Scientist: The site centres on the serine of an Asp-Ser-Leu motif, where an acyl carrier protein normally bears its phosphopantetheine arm. Our target is such a protein, from a Gammaproteobacteria bacterium, and the binder is an antibody Fv.

Target sequence: MSQQIEDYIVTHIAERRGIAEGEVDRQADMFENGYIDSLAVFNMILLLEERFGVRLTEQTLVDPSIYTVHGLAATIGRQIAGT

Starting design: VH: DVQLQESGPSLVKPSQTLSLTCSVTGDSIDNDVWSWIRKFPGNRLEYMGFVYSEGRTSYNPSLKSRISITRDTSKNQYYLDLNSVTTEDTATYYCANIDYDYWGQGTLVTVSA VL: DIVLTQSPATLSVTPGNSVSLSCRASQSVGKFLHWYQQKSHESPRLLIKYKKQRESGIPSRFSGSGSGTDFTLSINSVETEDFGMYFCQQFLFFRLTFGGGTKLEIK

Colleague: The structures are computed, and each outcome comes from comparing predicted interfaces, with nothing measured. Numbering runs sequentially along each chain. Antibody residues are marked heavy-chain or light-chain, and all others belong to the target. The best design so far is the baseline.

Scientist: Light-chain Phe91 rests against the motif's Ser38 and Leu39. What does Phe91 to Trp do?

Colleague: The variant ranks far lower, and no reliable binding arrangement emerges. The larger indole probably lacks room so close to the motif.

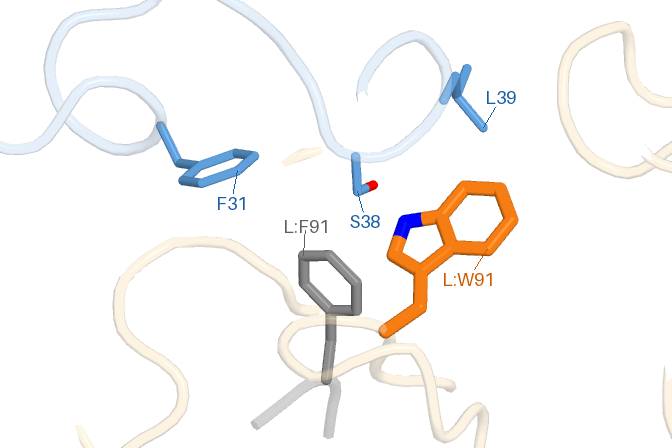
Light-chain Phe91 to Trp beside Phe31, Ser38 and Leu39, with the old side chain gray, the new one orange and target residues blue. Each close-up shows one of several predicted models, with close polar atoms joined by dashes; the text goes by what most predictions agree on, which may be fewer bonds.

Scientist: Consider heavy-chain Val33 to Thr with light-chain Phe93 to Gln and Phe94 to Met. The valine touches Leu39, light-chain Phe93 has no consistent partner, and light-chain Phe94 meets Phe42.

Colleague: Predicted affinity is much higher, and this becomes the baseline. The threonine stays on Leu39, the glutamine reaches Glu58 and Leu61, and the methionine spans Leu39 and Phe42. A flexible chain may fit that hydrophobic patch better than a ring, though no substitution can be credited alone.

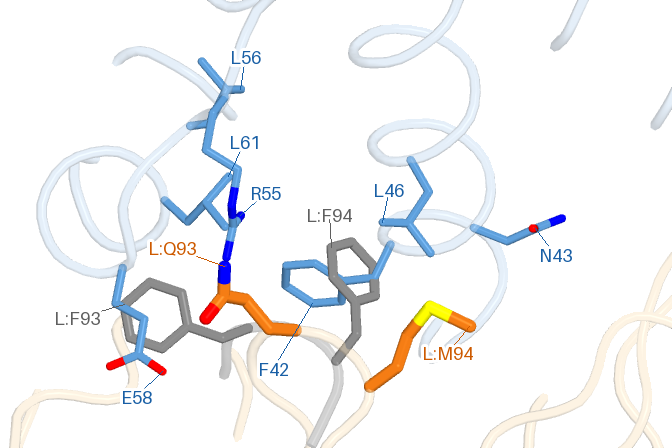
Light-chain Phe93 to Gln and Phe94 to Met near Phe42, Glu58 and Leu61, with the old binder overlaid on the new pose.

Scientist: What about heavy-chain Ser35 to Arg, Phe50 to Ile and Arg56 to Lys? The serine grazes Leu39, the phenylalanine leans on it, and the arginine has no regular contact.

Colleague: That ranks far lower. The isoleucine still meets Leu39, but neither new basic residue finds a partner, and heavy-chain Asp32 loses its salt bridge to Arg16. A bulky charge near Leu39 may be the problem.

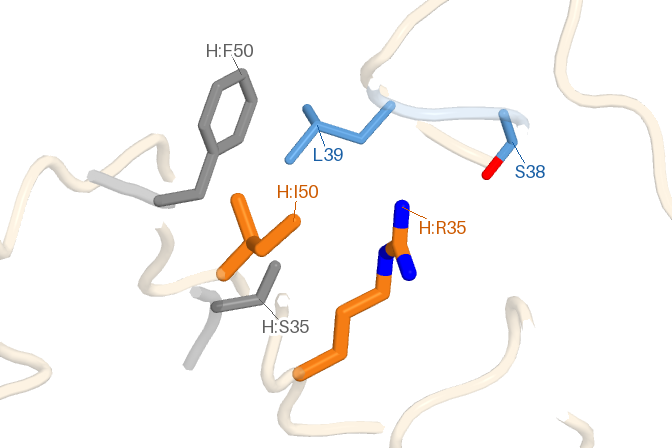
Heavy-chain Phe50 to Ile and Ser35 to Arg beside Ser38 and Leu39.

Scientist: Heavy-chain Asp99 lies along Asp37, Ser38 and Leu39, pairs with Arg16, and hydrogen-bonds to the backbone of Leu39 and Ala40. How does Asp99 to Ser fare?

Colleague: The modelled interaction gets much weaker. A backbone hydrogen bond to Ser38 replaces those contacts, and heavy-chain Thr33 and Phe50 leave Leu39. The carboxylate likely caps the start of the target helix, where exposed backbone NH groups favor negative charge.

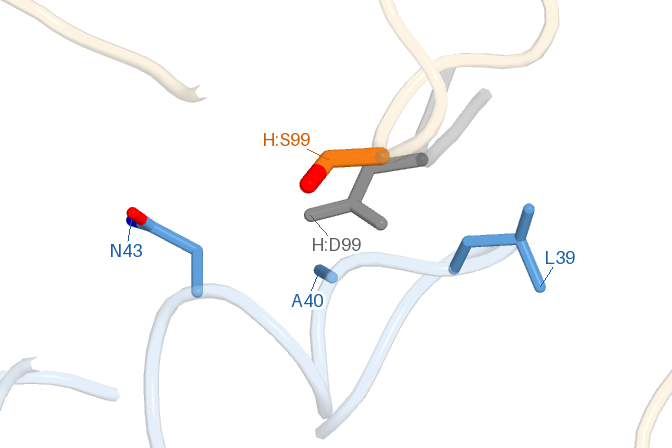
Heavy-chain Asp99 to Ser near Leu39, Ala40 and Asn43, with the old binder overlaid on the new pose.

Scientist: And heavy-chain Asp99 to Leu, at that same spot against the motif?

Colleague: It too ranks far lower, with no dependable pose. Leucine resembles aspartate in shape but cannot accept hydrogen bonds, so filling the space seems insufficient.

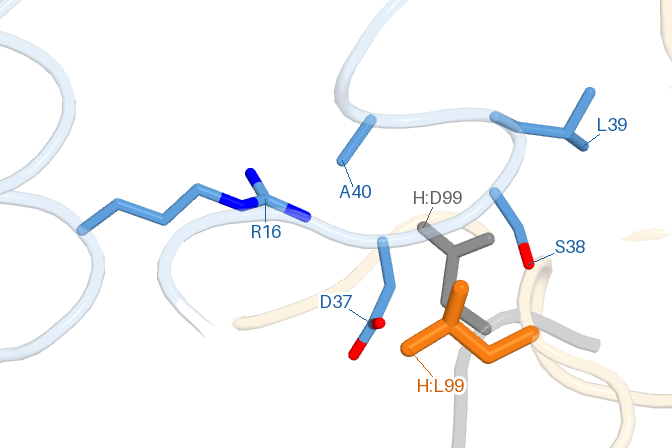
Heavy-chain Asp99 to Leu, overlaid on the baseline pose near Arg16 and Asp37 through Ala40.

Scientist: Suppose heavy-chain Asp99 to Ile comes with heavy-chain Arg56 to Tyr and light-chain Leu96 to Val. The aspartate holds the helix start, the arginine has no steady partner, and the leucine touches Leu39.

Colleague: Predicted affinity is far lower, and the placement is uncertain. Losing the aspartate could account for that, so we learn little about the other substitutions.

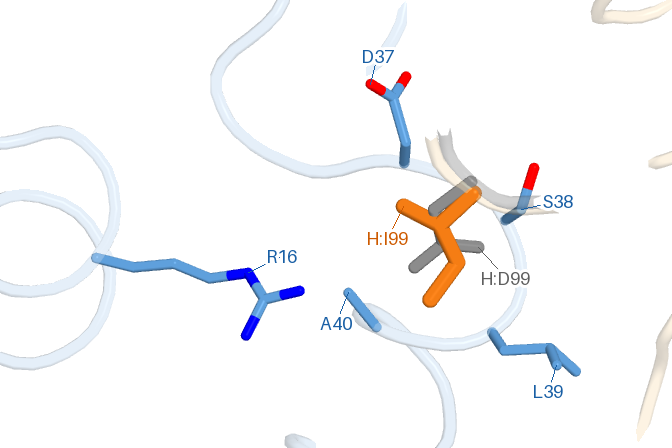
Heavy-chain Asp99 to Ile, overlaid on the baseline pose near Arg16 and Asp37 through Ala40.

Scientist: Heavy-chain Tyr52 contacts Asn43, while light-chain Val29 and Lys52 just brush Val62 and Glu32, respectively. What follows from heavy-chain Tyr52 to Phe with light-chain Val29 to Phe and Lys52 to Glu?

Colleague: The variant ranks lower. Heavy-chain Phe52 adds Leu46, but neither new light-chain residue engages the target, and light-chain Gln53 loses Glu32. Placing a negative charge near Glu32 may contribute.

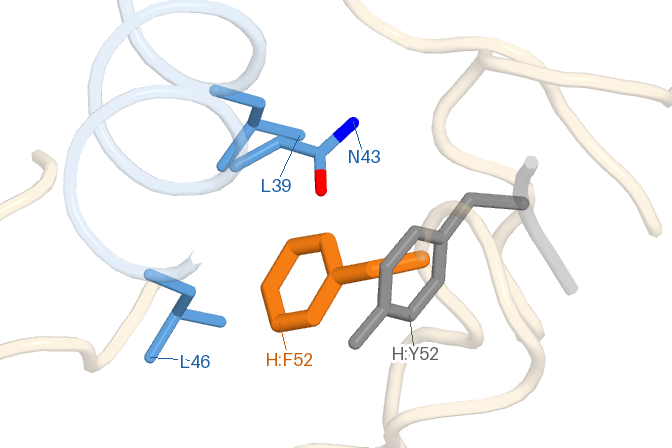
Heavy-chain Tyr52 to Phe beside Leu39, Asn43 and Leu46.

Scientist: Heavy-chain Glu54 makes no lasting contact, whereas heavy-chain Asp99 grips the motif. What if Glu54 to Asp accompanies Asp99 to Ser?

Colleague: The modelled interaction is much weaker. Heavy-chain Asp54 has no partner either, and the serine touches only Asp37. The missing helix cap is again the likely cause.

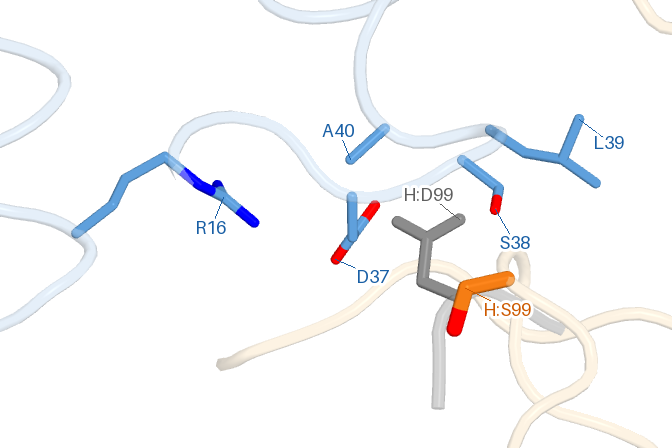
Heavy-chain Asp99 to Ser near Arg16 and Asp37 through Ala40.

Scientist: Take light-chain Lys31 to Tyr and Leu96 to Lys. The lysine forms a salt bridge with Asp29 and lies against Phe31 and Tyr67, and the leucine meets Leu39.

Colleague: Together they rank far lower. The tyrosine keeps the aromatic neighbors and hydrogen-bonds to Glu32, but the salt bridge goes. Light-chain Lys96 touches Phe42 instead of Leu39, which also loses heavy-chain Thr33 and Phe50. A charge plausibly disrupts that hydrophobic cluster.

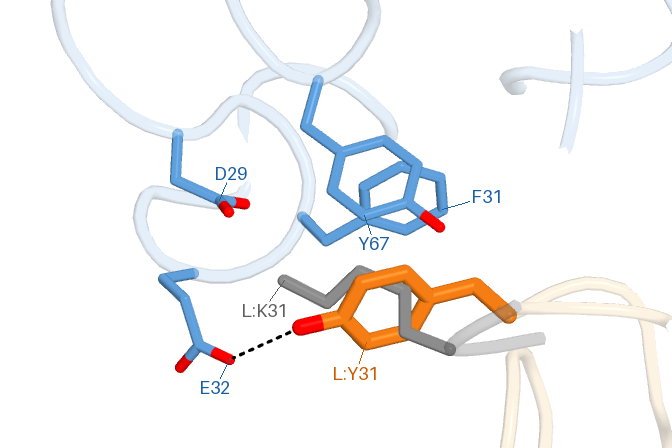
Light-chain Lys31 to Tyr among Asp29, Phe31, Glu32 and Tyr67.

Scientist: Heavy-chain Phe50 also borders Leu39. How does Phe50 to Pro compare?

Colleague: Predicted affinity drops sharply. Proline makes no stable target contact, and light-chain Gln53 loses Glu32. Besides uncovering Leu39, proline may distort the antibody's strand.

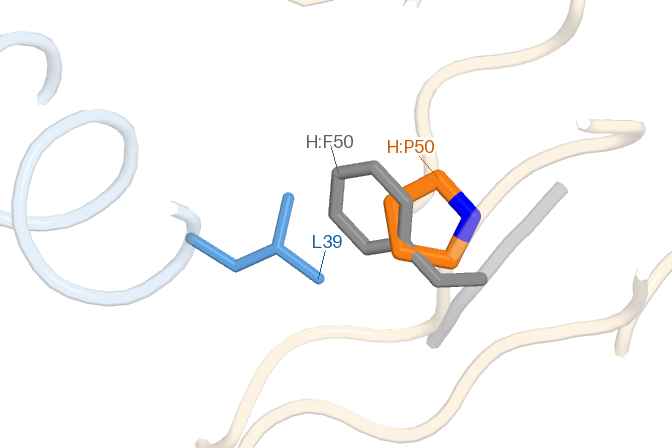
Heavy-chain Phe50 to Pro beside Leu39.

Scientist: Now heavy-chain Ser35 to Asp with light-chain Tyr50 to Asn and Leu92 to Lys. The serine skims Leu39. The tyrosine contacts Phe31 and Asp37 and hydrogen-bonds to Ser38's backbone, while the leucine touches Phe42, Glu58 and Val62.

Colleague: This ranks far lower, without a trustworthy pose. Charges arrive beside hydrophobic surfaces and an aromatic contact disappears, and any of these could be responsible.

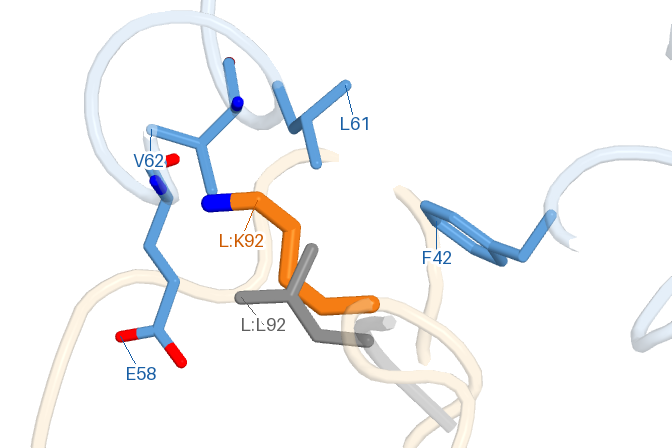
Light-chain Leu92 to Lys, overlaid on the baseline pose near Phe42, Glu58, Leu61 and Val62.

Scientist: What of light-chain Phe32 to Ser, His34 to Lys and Phe91 to Ile? The first contacts Phe31, Phe42 and Tyr67, the second hydrogen-bonds to Ser38, and the third touches Ser38 and Phe42.

Colleague: The modelled interaction weakens greatly, and the binder shifts. The lysine keeps the hydrogen bond and the isoleucine meets Ser38 and Leu39, but the serine scarcely reaches Phe31. Light-chain Lys31 also loses its bridge to Asp29. Removing the ring from that aromatic patch probably contributes.

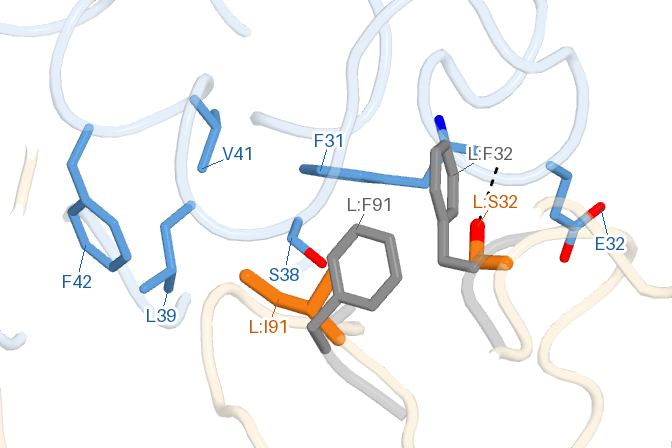
Light-chain Phe91 to Ile and Phe32 to Ser near Phe31, Ser38, Leu39 and Phe42, with the old binder overlaid on the new pose.

Scientist: Light-chain Leu96 sits against Leu39. What does Leu96 to Val do by itself?

Colleague: It ranks higher and becomes the baseline. Valine touches Leu39 too, so the contacts don't explain the gain. Perhaps a smaller hydrophobic side chain eases crowding.

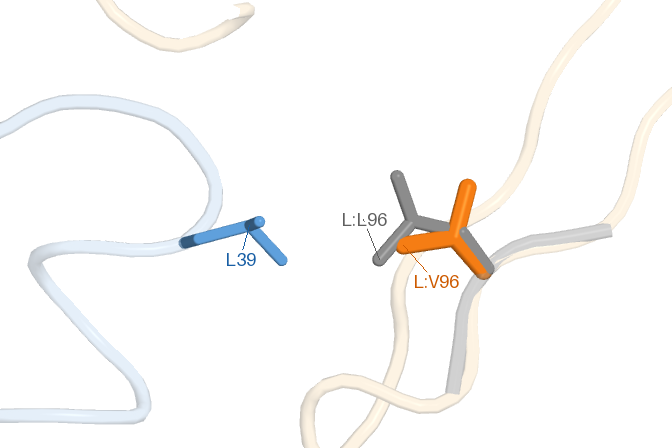
Light-chain Leu96 to Val beside Leu39.

Scientist: How about heavy-chain Phe50 to Thr with light-chain Phe32 to Tyr and Leu92 to Phe? In order, these residues contact Leu39, the aromatic patch around Phe31, and the surface of Phe42, Glu58 and Val62.

Colleague: Predicted affinity is much lower, and the pose moves. The threonine hardly reaches Leu39, the tyrosine hydrogen-bonds to Asp29 but leaves Phe42, and light-chain Phe92 lands on Pro64 and Tyr67. Salt bridges to Arg16 and Glu50 vanish, suggesting the new contacts cost the overall fit.

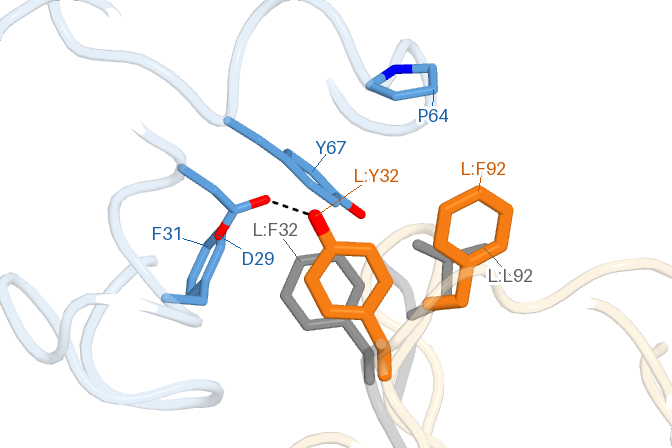
Light-chain Phe32 to Tyr and Leu92 to Phe near Asp29, Phe31, Pro64 and Tyr67, with the old binder overlaid on the new pose.

Scientist: Heavy-chain Ser53 lightly touches Asn43, and heavy-chain Tyr100 hydrogen-bonds to Arg16. What happens with Ser53 to Asp and Tyr100 to Arg?

Colleague: The ranking is about level, so the baseline stays. The aspartate bridges to Arg16 and hydrogen-bonds to Asn43, but heavy-chain Asp32 loses Arg16 and the new arginine has no steady partner. Gains and losses appear to cancel.

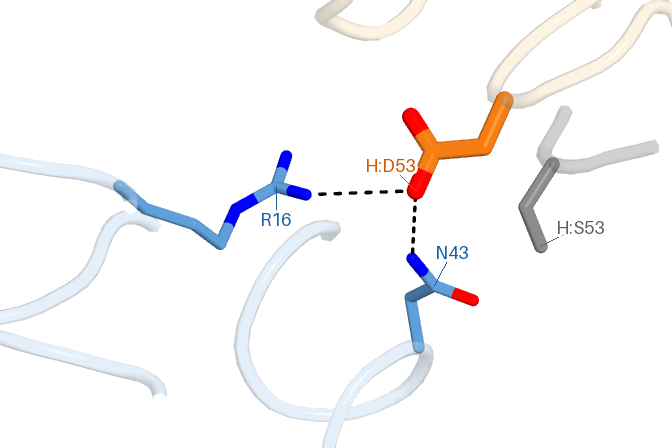
Heavy-chain Ser53 to Asp beside Arg16 and Asn43.

Scientist: Suppose heavy-chain Tyr100 to Arg, at that Arg16 contact, comes instead with light-chain Phe91 to Asp. That phenylalanine touches Ser38, Leu39 and Phe42.

Colleague: The modelled interaction gets stronger, and both substitutions enter the baseline. The aspartate hydrogen-bonds to Ser38, as light-chain His34 stops doing so, and still touches Leu39. Light-chain Phe32 gains Ser38 and Ile66. The new arginine sits near the like-charged Arg16, so the aspartate seems the likelier benefit, though it isn't tested alone.

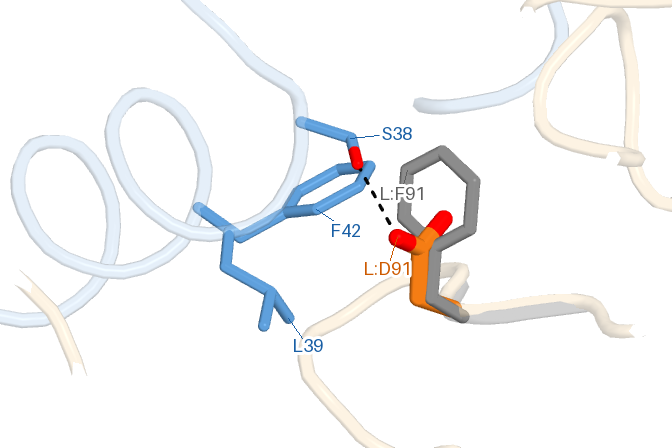
Light-chain Phe91 to Asp beside Ser38, Leu39 and Phe42.

Scientist: With light-chain Asp91 bonded to Ser38 and touching Leu39, what does Asp91 to Ser do?

Colleague: It ranks far lower. Serine still hydrogen-bonds to Ser38 but loses Leu39, and light-chain Phe32 leaves Phe42 and Ile66. A hydrogen bond alone seems inadequate, and aspartate's reach or charge may matter.

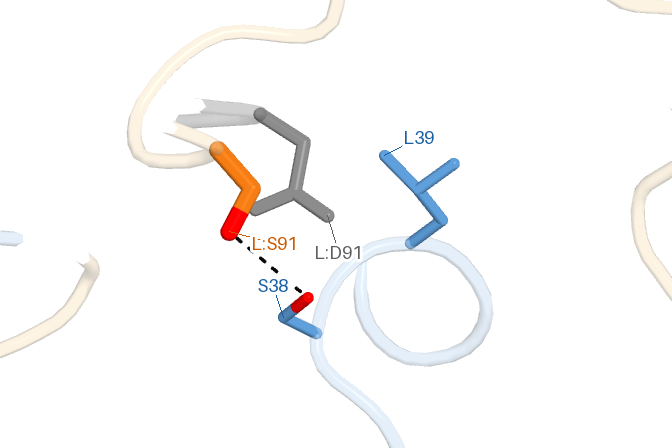
Light-chain Asp91 to Ser beside Ser38 and Leu39.

Scientist: Heavy-chain Ile98 contacts Leu39, and light-chain Ser28 contacts Val62. How do Ile98 to Trp and Ser28 to Lys fare?

Colleague: Predicted affinity is lower. Tryptophan still meets Leu39, but heavy-chain Asp99 loses its contact and backbone hydrogen bond there, and heavy-chain Asp32 loses Arg16. The lysine only grazes Val62. The large ring may displace the helix cap.

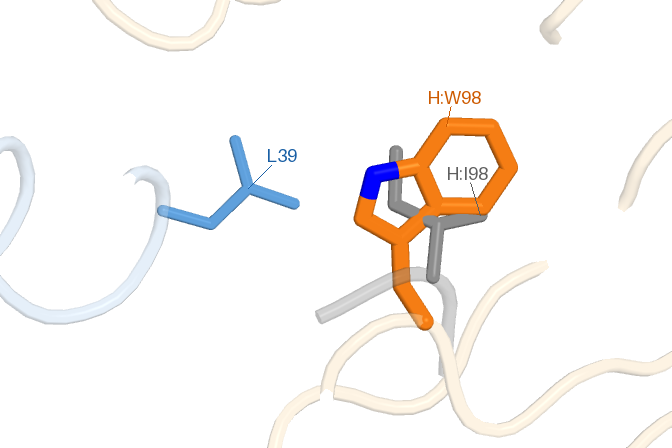
Heavy-chain Ile98 to Trp beside Leu39.

Scientist: Which design is best overall?

Colleague: The one carrying heavy-chain Val33 to Thr and Tyr100 to Arg, plus light-chain Phe91 to Asp, Phe93 to Gln, Phe94 to Met and Leu96 to Val. It ranks far higher than the start, with a confidently predicted interface.

Final design: VH: DVQLQESGPSLVKPSQTLSLTCSVTGDSIDNDTWSWIRKFPGNRLEYMGFVYSEGRTSYNPSLKSRISITRDTSKNQYYLDLNSVTTEDTATYYCANIDRDYWGQGTLVTVSA VL: DIVLTQSPATLSVTPGNSVSLSCRASQSVGKFLHWYQQKSHESPRLLIKYKKQRESGIPSRFSGSGSGTDFTLSINSVETEDFGMYFCQQDLQMRVTFGGGTKLEIK

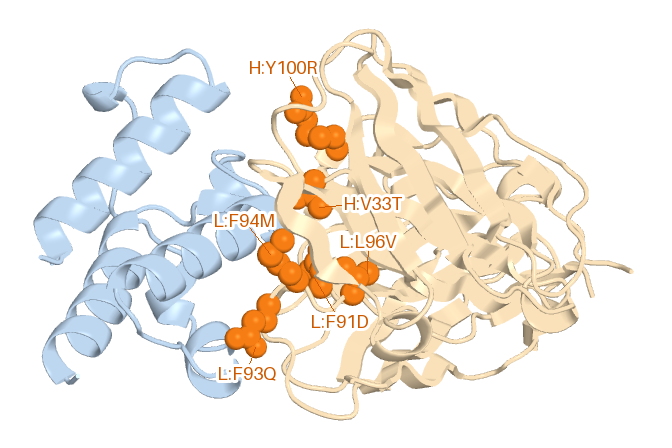
The final complex, with the target pale blue, the binder pale orange and side chains that differ from the start as orange spheres.

Scientist: So what does this target want from a binder?

Colleague: The predictions favor aspartates at the motif: heavy-chain Asp99 for the backbone of Leu39 and Ala40, and light-chain Asp91 for Ser38. Around Leu39 they favor uncharged side chains of moderate size, such as heavy-chain Thr33 and Ile98 and light-chain Met94 and Val96, with heavy-chain Phe50 retained.

Light-chain Phe32, Tyr50 and Leu92 cover the hydrophobic surface running from Phe31 through Phe42 to Val62. At the rim, the favored design pairs light-chain Lys31 with Asp29, light-chain Arg95 with Glu58, heavy-chain Asp32 with Arg16 and heavy-chain Arg56 with Glu50.

The predictions argue against replacing either motif aspartate, or putting tryptophan at light-chain 91 or proline at heavy-chain 50. From combined substitutions, they also caution against tryptophan at heavy-chain 98, charges at heavy-chain 35 or light-chain 96, and removing the rings that face Phe31.